# Side-chain replacements in a minibinder against a CBS domain-containing protein

The target is a CBS domain-containing protein from Actinomycetes.

Target sequence: MTRDPRTVAAAMVTAPWTHGCDLTVAGAREAFTDAHVHMLLLTDGGVLRGTLLRDDLAGATDPGGPALDLAPLAGRTVSPDSPVEEALALMREQGTRRLAVVDAGGHLRGLLCLKRTLDGFCSDADVRARALEHGGLHQIGQTGG

Starting binder sequence: HHHHLRMTRAEKRELRRAIRLAADPRLAHRYANKLTYFYFRYVDARPSREVQRLLRRVERLFRRYGGPYYFYD

Folding the sequences together gives this model.
Amino acid sequence: MTRDPRTVAAAMVTAPWTHGCDLTVAGAREAFTDAHVHMLLLTDGGVLRGTLLRDDLAGATDPGGPALDLAPLAGRTVSPDSPVEEALALMREQGTRRLAVVDAGGHLRGLLCLKRTLDGFCSDADVRARALEHGGLHQIGQTGG
Amino acid sequence: HHHHLRMTRAEKRELRRAIRLAADPRLAHRYANKLTYFYFRYVDARPSREVQRLLRRVERLFRRYGGPYYFYD
Repeated sequence: MTRDPRTVAAAMVTAPWTHGCDLTVAGAREAFTDAHVHMLLLTDGGVLRGTLLRDDLAGATDPGGPALDLAPLAGRTVSPDSPVEEALALMREQGTRRLAVVDAGGHLRGLLCLKRTLDGFCSDADVRARALEHGGLHQIGQTGG
Repeated sequence: HHHHLRMTRAEKRELRRAIRLAADPRLAHRYANKLTYFYFRYVDARPSREVQRLLRRVERLFRRYGGPYYFYD
């Protein structure tokens, strides 16, 4: 009996970066130059207003135009209270590895991130571990100086 | 052993610079991982009053941008 129900809230990253709704197409493209960035989250007062994947920008012709016009919510969100298995089913159906986690009021609570290996989700702990590793300071240990 | 986790003078300079540059929303995402690194490394390490003030500035940036970073595998 190794299967326990888990909610999206238990598997999500709880503090993803966001952008304001005044983000331009040019700003979104610049953010996507970082290879680690796969979805942009556009918020207003904590309420999620849109999501962007790289492909959402492919046809955009006005770099000064609002990225929000290209930033759907449909099919891009899930409740923190949902079973993680239901979120996985949605990701498989859509061929995506990211879902924004929003509550009933539309407030952003986190980001569900399926690993490239498809065998689990990036957690807050994974994010913290990667942040510590990327800072280049992990080799400066308590005893190693 | 916990006193070995004190933020160095060089780290304080680096963090202050990242905080300054992240105030520009066009640049902020470039510093997300660095801000997150300093926050997670030192927030639970019983930081000095000076470091606590720096980390509160980082928290303000997180509230402004909705969280600490763009890291998505």

All structures and binding effects described here come from predictions of the complex, not from measurements.

## Step 1: Tyr65His/Asp73Glu

Of the starting design and the Tyr65His/Asp73Glu variant, the better predicted binder is the variant. In binder helix 3, His65 does what tyrosine did, resting against target Trp17 and hydrogen bonding to Thr18 through its backbone. The larger change is at the end of the binder's C-terminal loop. Asp73 only grazes the target, whereas the longer Glu73 lies against target Lys115 and Cys122, with its backbone bonded to His38 and Arg98.

Binder Phe71 also gains contact with target Asp34 and Val37, and binder Tyr72 with target Val13. A better seated loop may explain the gain, although neither replacement is tested alone. Both are carried forward in the parent sequence, the best design so far.

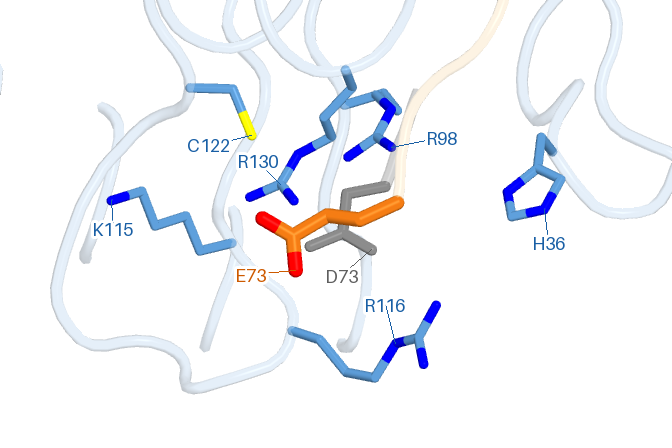
Asp73Glu, with the old side chain gray, the new one orange, and target residues including Arg98, Lys115 and Cys122 blue. Here and below, any dashes link polar atoms that lie close in one sampled model; the text goes by what most predictions agree on, which may be fewer bonds.

## Step 2: His65Ile/Tyr72Gln

The change modeled here is His65Ile/Tyr72Gln, and it appears to impair binding severely. Binder Ile65 keeps the histidine's contacts. In the loop, Gln72 retains target Leu111 and adds hydrogen bonds to the His38 and Met39 backbone, but gives up the ring's packing against target Val13, Cys113 and Val127. Binder residues 69 to 71 also lose contacts, suggesting that a flexible amide supports this loop less well than an aromatic ring. The parent sequence is kept.

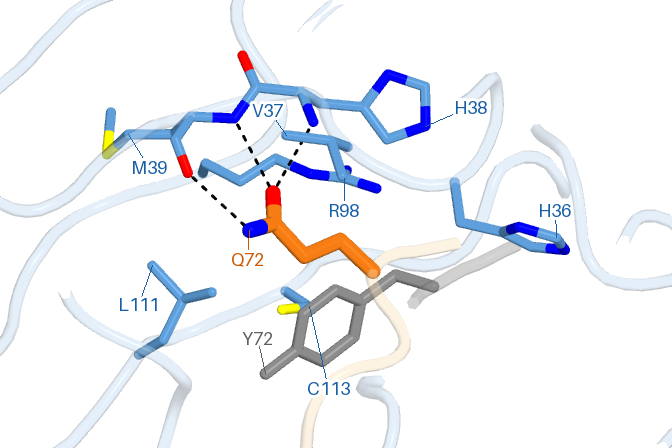
Tyr72Gln beside target His36, His38, Met39, Leu111 and Cys113.

## Step 3: Leu35Phe/Phe40Ile

As a result of Leu35Phe/Phe40Ile, predicted affinity falls sharply. Both positions lie in binder helix 2, where Leu35 only brushes target Trp17 but Phe40 sits against target Arg128, Ala131 and Leu132. Isoleucine may cover that helical surface poorly, although the variant cannot be placed reliably enough to tell. Neither replacement is retained.

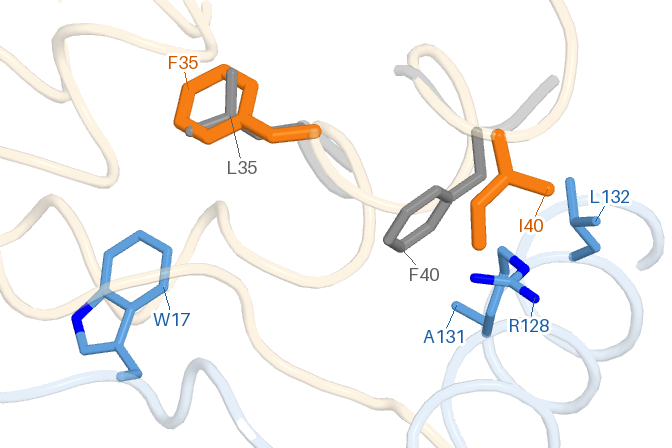
Leu35Phe/Phe40Ile overlaid on the parent pose, with target Trp17, Arg128, Ala131 and Leu132.

## Step 4: Tyr69Trp/Glu73Tyr

Tyr69Trp/Glu73Tyr is predicted to make a much looser binder than the parent sequence. In the binder loop, Tyr69 nestles among target Val13, Ala15, Asp124 and Val127 and pairs its backbone with Ala15 and Trp17. Tryptophan adds bulk there, while Tyr73 removes a negative charge beside target Lys115. Either could unseat the loop, but no dependable binding geometry emerges, and the pair is dropped.

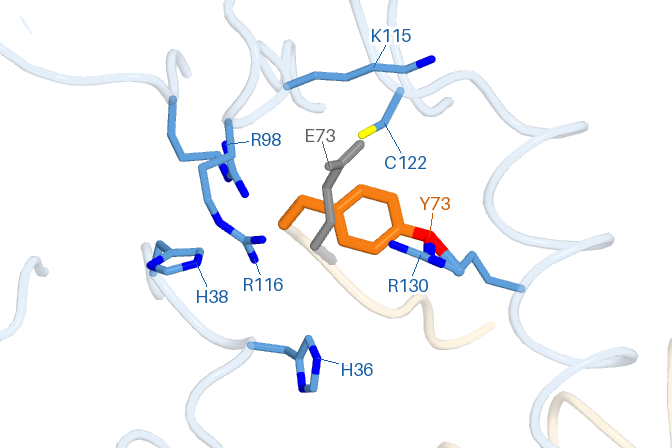
Glu73Tyr with target His38, Arg98, Lys115, Arg116 and Cys122.

## Step 5: Tyr37Ile/Phe71Lys

After Tyr37Ile/Phe71Lys, the binder is predicted to hold the target more loosely. Its helix 2 residue 37 trades target Leu132, Gly135 and Gln139 for Ala131 and Gly136. In its loop, Lys71 forms a salt bridge with target Asp34 and keeps Val37, but loses His36. The binder shifts, gaining contacts through its Arg41 and Tyr70 while its Tyr69 loses backbone pairing. The new charge pair apparently does not offset the removal of both rings, so the parent sequence stays.

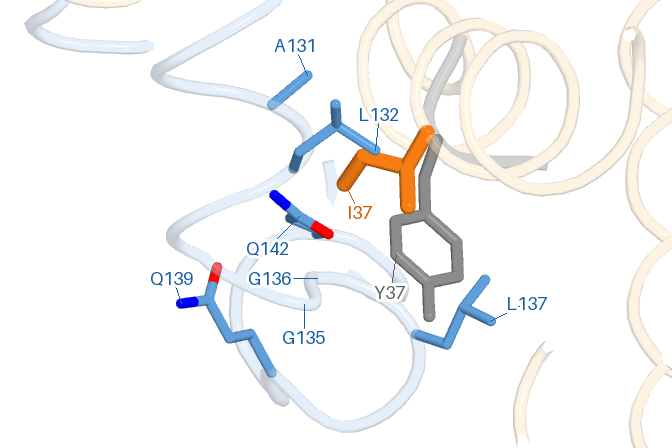
Tyr37Ile near target Ala131, Leu132, Gly135, Gly136 and Gln139.

## Step 6: Arg41Phe/Tyr70Ile

Given Arg41Phe/Tyr70Ile, the variant is expected to fall far short of the parent sequence. Binder Arg41, in helix 2, hardly reaches target Leu132. Binder Tyr70, however, lies against target Trp17 and Val37 and hydrogen bonds to His19. Isoleucine offers neither ring nor hydroxyl, which may be why the variant finds no convincing fit. It is set aside.

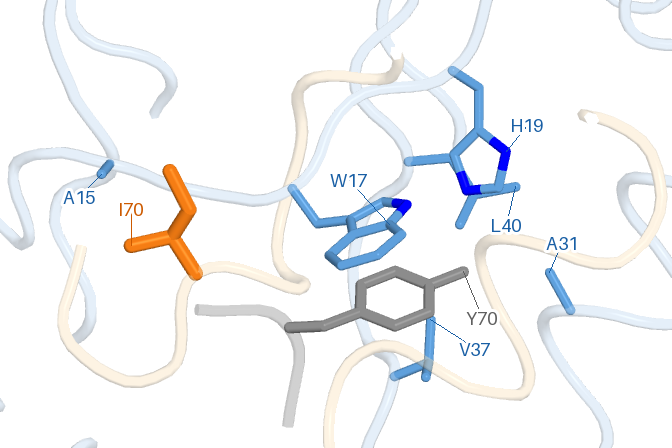
Tyr70Ile overlaid on the parent pose, with target Trp17, His19 and Val37.

## Step 7: Phe40Gly/Tyr69Ile

Between the parent sequence and the Phe40Gly/Tyr69Ile variant, the parent is by far the better predicted binder and is retained. Glycine removes the side chain facing target Arg128, Ala131 and Leu132, and tends to destabilize helices. Isoleucine shortens the binder loop's reach toward target Val13 and Val127. Lost packing at either site is plausible, though the variant's placement is uncertain.

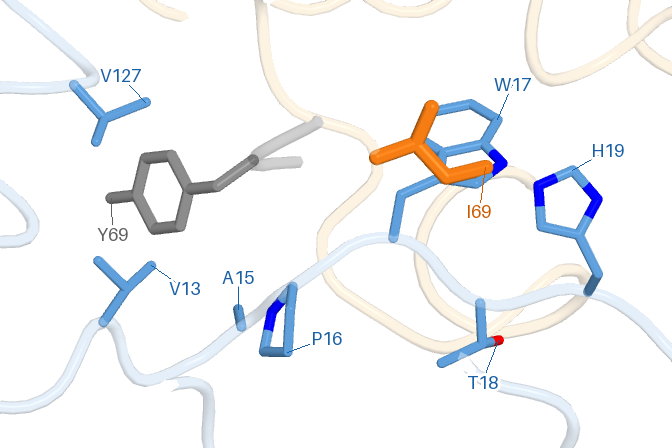
Tyr69Ile overlaid on the parent pose, with target Val13, Ala15, Trp17 and Val127.

## Step 8: Pro68Ala/Phe71Ser

When Pro68Ala/Phe71Ser is modeled, binding appears greatly impaired. Binder Pro68 scarcely meets target Ala15, but proline restricts the backbone and may shape the loop. Serine is too small to reproduce the packing of binder Phe71 against target Asp34, His36 and Val37. Without a trustworthy complex these explanations remain inferences, and the parent sequence stands.

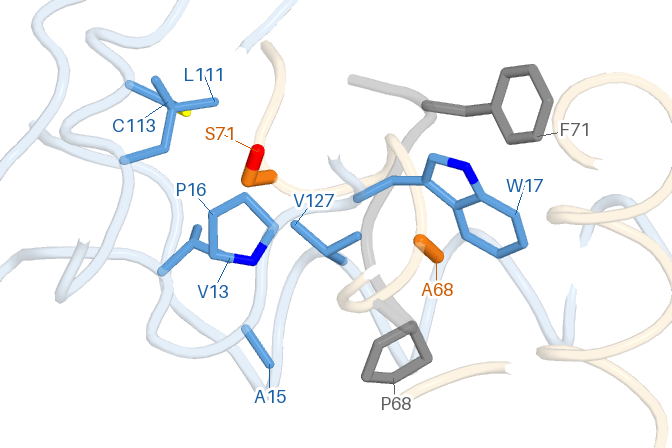
Pro68Ala/Phe71Ser overlaid on the parent pose, with target Val13, Ala15, Trp17 and Leu111.

## Step 9: Ile19Leu/Ala28Tyr

With Ile19Leu/Ala28Tyr, computed affinity drops steeply. Binder Ile19, in helix 1, has no consistent target contact, and Ala28, in helix 2, only skims target Trp17. The variant has no well-defined position on the target, and the contacts do not explain why. Both replacements are discarded.

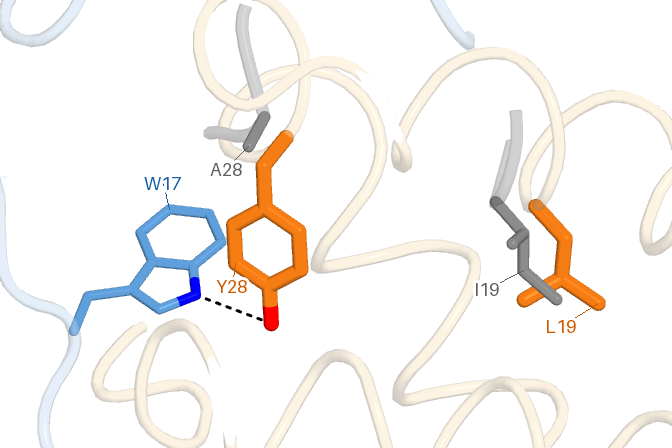
Ile19Leu/Ala28Tyr with target Trp17.

## Step 10: Pro68Ala/Tyr69Trp

Relative to the parent sequence, Pro68Ala/Tyr69Trp is expected to give a far looser binder. Both loop replacements have appeared with other partners, and again no reliable complex forms. A freer backbone beside target Ala15, or an oversized ring between target Val13 and Val127, could be responsible. This pairing cannot separate the two, and neither is adopted.

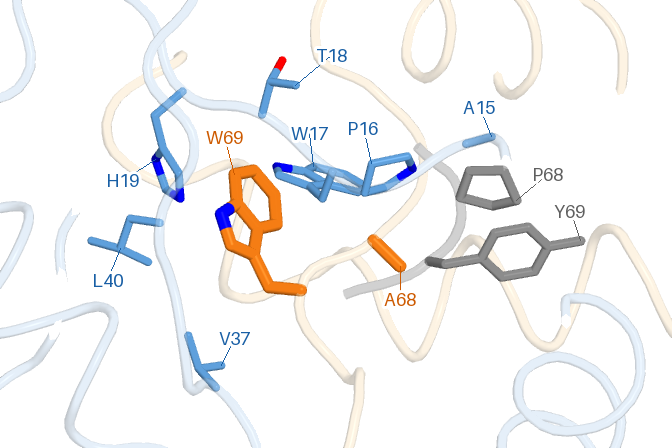
Pro68Ala/Tyr69Trp overlaid on the parent pose, with target Ala15, Pro16 and Trp17.

## Step 11: Gly67Met/Glu73Gln

After Gly67Met/Glu73Gln, the binder is predicted to bind much more loosely. Its Gly67 passes lightly over target Ala15, Pro16 and Trp17, where methionine could crowd or constrain the loop. Its Gln73 keeps glutamate's length but lacks the side-chain charge, in a region lined by target Arg98 and Lys115. The variant's own contacts are unresolved, and the parent sequence continues.

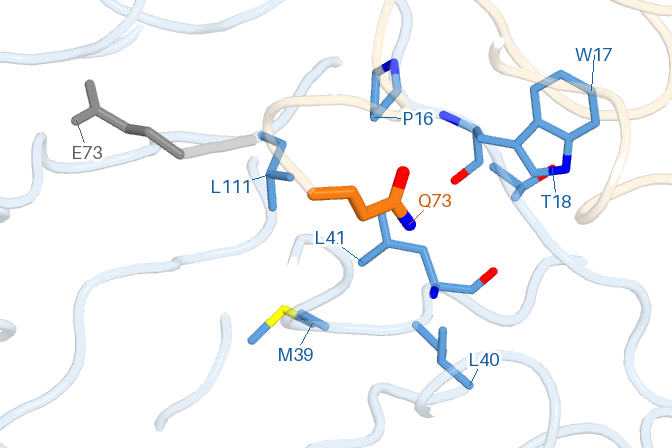
Glu73Gln overlaid on the parent pose, with target Trp17, Met39, Leu40 and Leu111.

## Step 12: Tyr69Val/Glu73Ser

Given Tyr69Val/Glu73Ser, the variant is expected to trail the parent sequence by a wide margin. Both binder loop residues shrink: valine offers less surface to target Val13 and Val127, and serine brings neither reach nor charge toward target Lys115. These losses may explain the lack of a credible docked arrangement. The pair is not kept.

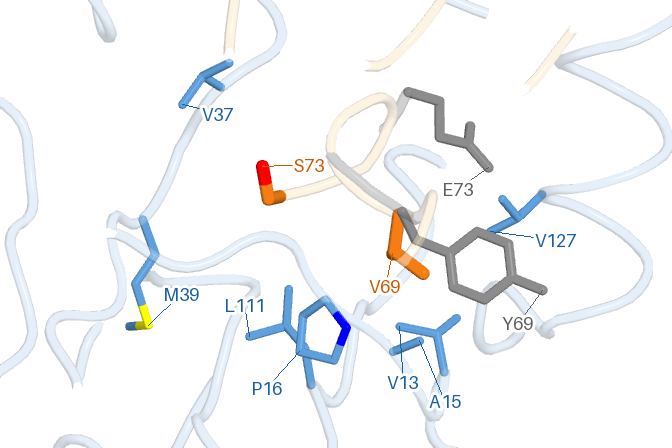
Tyr69Val/Glu73Ser with target Val13, Ala15, Leu111 and Val127.

## Step 13: Arg30Lys/Lys34Glu

As a result of Arg30Lys/Lys34Glu, modeled affinity decreases greatly. In binder helix 2, Arg30 lies along target Glu30 and forms a salt bridge with it, while Lys34 just reaches target Gln139. Lys30 keeps the charge but lacks arginine's broad guanidinium group, and Glu34 reverses a nearby charge. Either might weaken the salt bridge, though the variant's geometry is too uncertain to say. The parent sequence remains.

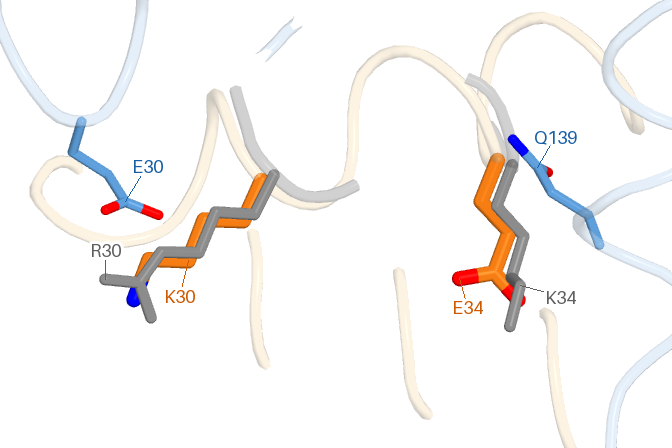
Arg30Lys/Lys34Glu with target Glu30 and Gln139.

## Step 14: His29Asn/Tyr69His

His29Asn/Tyr69His is predicted to make the binder far looser than the parent sequence. Binder His29, in helix 2, rests against target His19 and Ala31 and hydrogen bonds to Glu30. Asparagine can form hydrogen bonds but has no ring to pack, while binder His69 offers a smaller, more polar ring to a mostly nonpolar patch. Both may cost packing. No secure binding mode is found, and the variant is rejected.

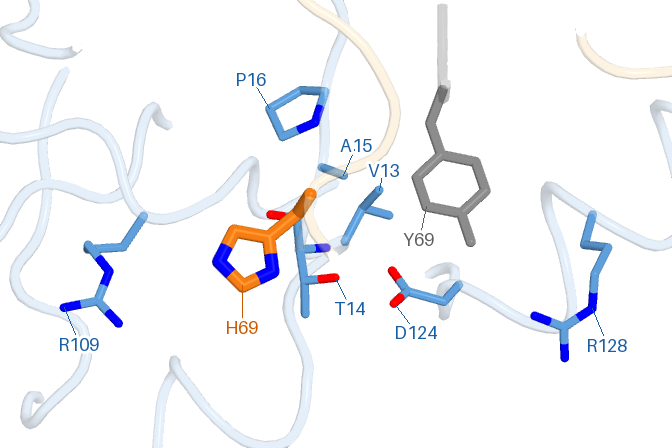
Tyr69His overlaid on the parent pose, with target Val13, Ala15 and Asp124.

## Step 15: His29Arg/Asn33Ser

Modeling His29Arg/Asn33Ser suggests that binding is strongly impaired. In binder helix 2, a long, flexible arginine replaces the compact ring beside target His19 and Ala31. Binder Asn33 has only glancing contact with target Ala131, Gly135 and His138. With step 14, this hints that histidine suits position 29, but neither step isolates it or yields a reliable structure. The parent sequence is unchanged.

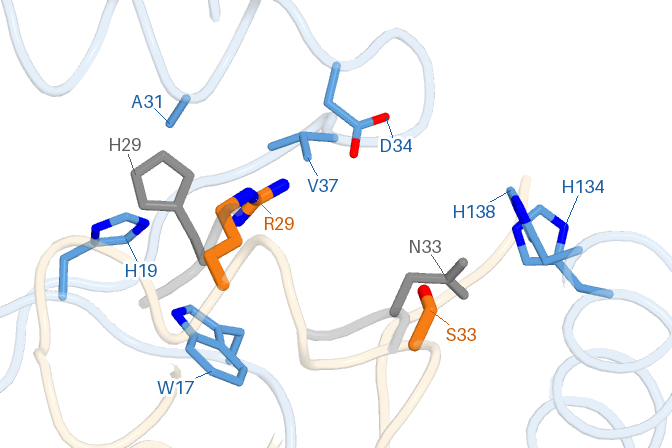
His29Arg/Asn33Ser with target His19, Ala31, His134 and His138.

## Step 16: Phe71Tyr/Glu73Asp

Compared with the parent sequence, Phe71Tyr/Glu73Asp is expected to produce a looser binder. Binder Tyr71 keeps target His36 but leaves Asp34 and Val37 for Arg130, Ala131 and His134. The shorter binder Asp73 forms a salt bridge with target Arg130 and loses Lys115. Meanwhile, binder Tyr69, Tyr70 and Tyr72 lose hydrogen bonds to target Trp17, His19 and His36, respectively. Even conservative replacements seem able to rearrange this loop at a net cost, and these are not retained.

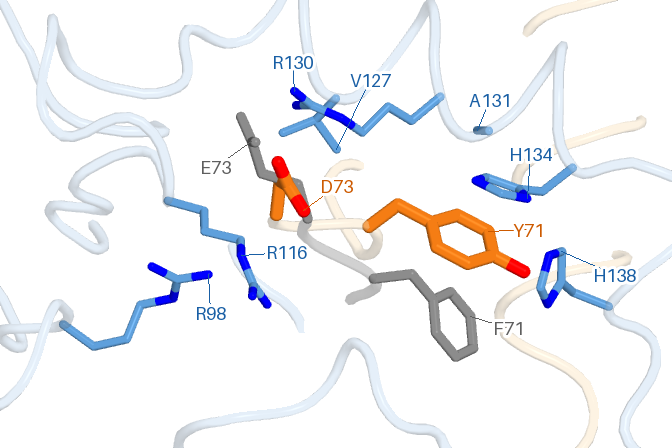
Phe71Tyr/Glu73Asp with target Arg98, Arg130, Ala131 and His134.

## Step 17: Lys34His/Tyr70Phe

After Lys34His/Tyr70Phe, predicted binding is much weaker. Binder Phe70 preserves the ring that meets target Trp17 and Val37 but lacks the hydroxyl for hydrogen bonding to His19. As in step 6, the variant cannot be docked with confidence. The hydroxyl may therefore matter, although the peripheral binder Lys34 also changes, as it does in step 13. The parent sequence is kept.

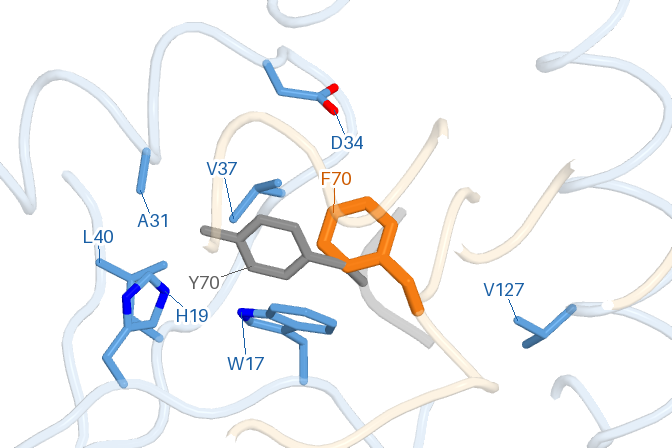
Tyr70Phe with target Trp17, His19 and Val37.

## Step 18: Arg30His/Phe40Val

Given Arg30His/Phe40Val, the variant is expected to bind far less well than the parent sequence. In binder helix 2, a short, mostly neutral histidine is a poor salt-bridge partner for target Glu30, and valine probably cannot span target Arg128, Ala131 and Leu132. The new contacts cannot be established, and both replacements are dropped.

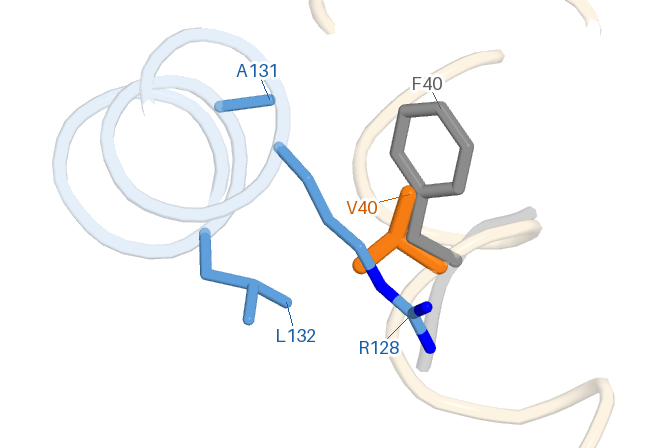
Phe40Val with target Arg128, Ala131 and Leu132.

## Step 19: Glu14Asp/Tyr72Phe

Of the parent sequence and the Glu14Asp/Tyr72Phe variant, the better predicted binder, by a large margin, is the variant. Binder residue 14, in helix 1, has no lasting target contact in either form. In the loop, Phe72 leaves target Val13, Leu111 and Cys113, keeps Val127, and settles against Cys122 and Arg130. Its backbone now bonds to target Arg116 instead of His36.

The binder shifts as well. Its Tyr69 gains target Pro16 but loses backbone pairing with Ala15, and its Tyr70 gains target Ala131 and His134. Its Arg30 and Tyr37 give up packing against target Glu30 and Leu132, respectively. Removing the hydroxyl plausibly lets the ring find a better seat, although a contribution from Glu14Asp cannot be excluded. Both replacements are carried forward.

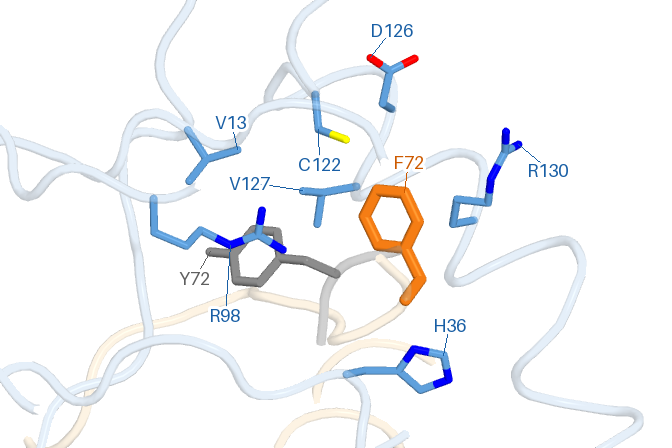
Tyr72Phe with target Val13, His36, Cys122, Val127 and Arg130.

## The final design and what the target favors

The best design overall carries Glu14Asp/Tyr65His/Tyr72Phe/Asp73Glu and is predicted to bind far better than the starting design.

Final binder sequence: HHHHLRMTRAEKRDLRRAIRLAADPRLAHRYANKLTYFYFRYVDARPSREVQRLLRRVERLFRRHGGPYYFFE

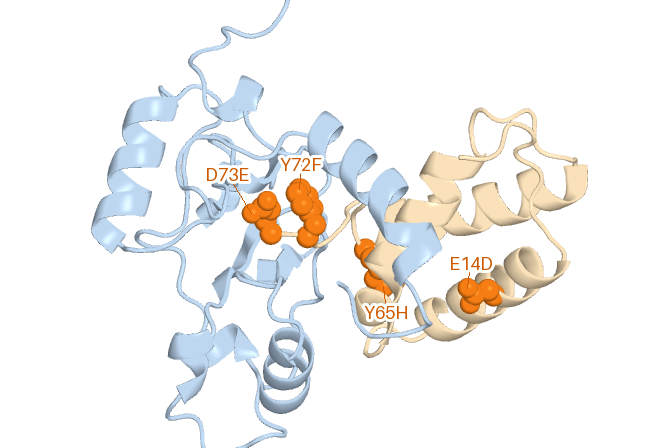
The final complex, with the target pale blue, the binder pale orange, and side chains that differ from the start as orange spheres.

Because every step pairs two replacements, preferences at single positions are inferences. The predictions favor a binder loop with an aromatic run and an acidic end. Tyr69 covers target Val13, Pro16 and Val127. Tyr70 lies along the target helix at Arg130, Ala131 and His134, bonding to the Gly135 backbone. Phe71 meets target Trp17 and Val37, Phe72 meets target Cys122, Val127 and Arg130, and Glu73 forms a salt bridge with target Arg116.

On the binder helices, the favored design keeps His29 and Arg30 as polar partners for target Glu30, and the rings of Tyr37 and Phe40 against the target helix spanning Arg128 to Gly136. Binder Ala32, Phe62 and His65 gather around target Trp17, and position 65 holds its backbone bonds to target Thr18 with every side chain tried.

The predictions argue against small or nonaromatic residues at binder positions 37, 40 and 69 to 72, against other rings in place of Tyr69, Tyr70 or Phe71, and against neutralizing or shortening Glu73. They also favor leaving Gly67 and Pro68 intact, and not trading the fit of the whole loop for a new salt bridge or hydrogen bond.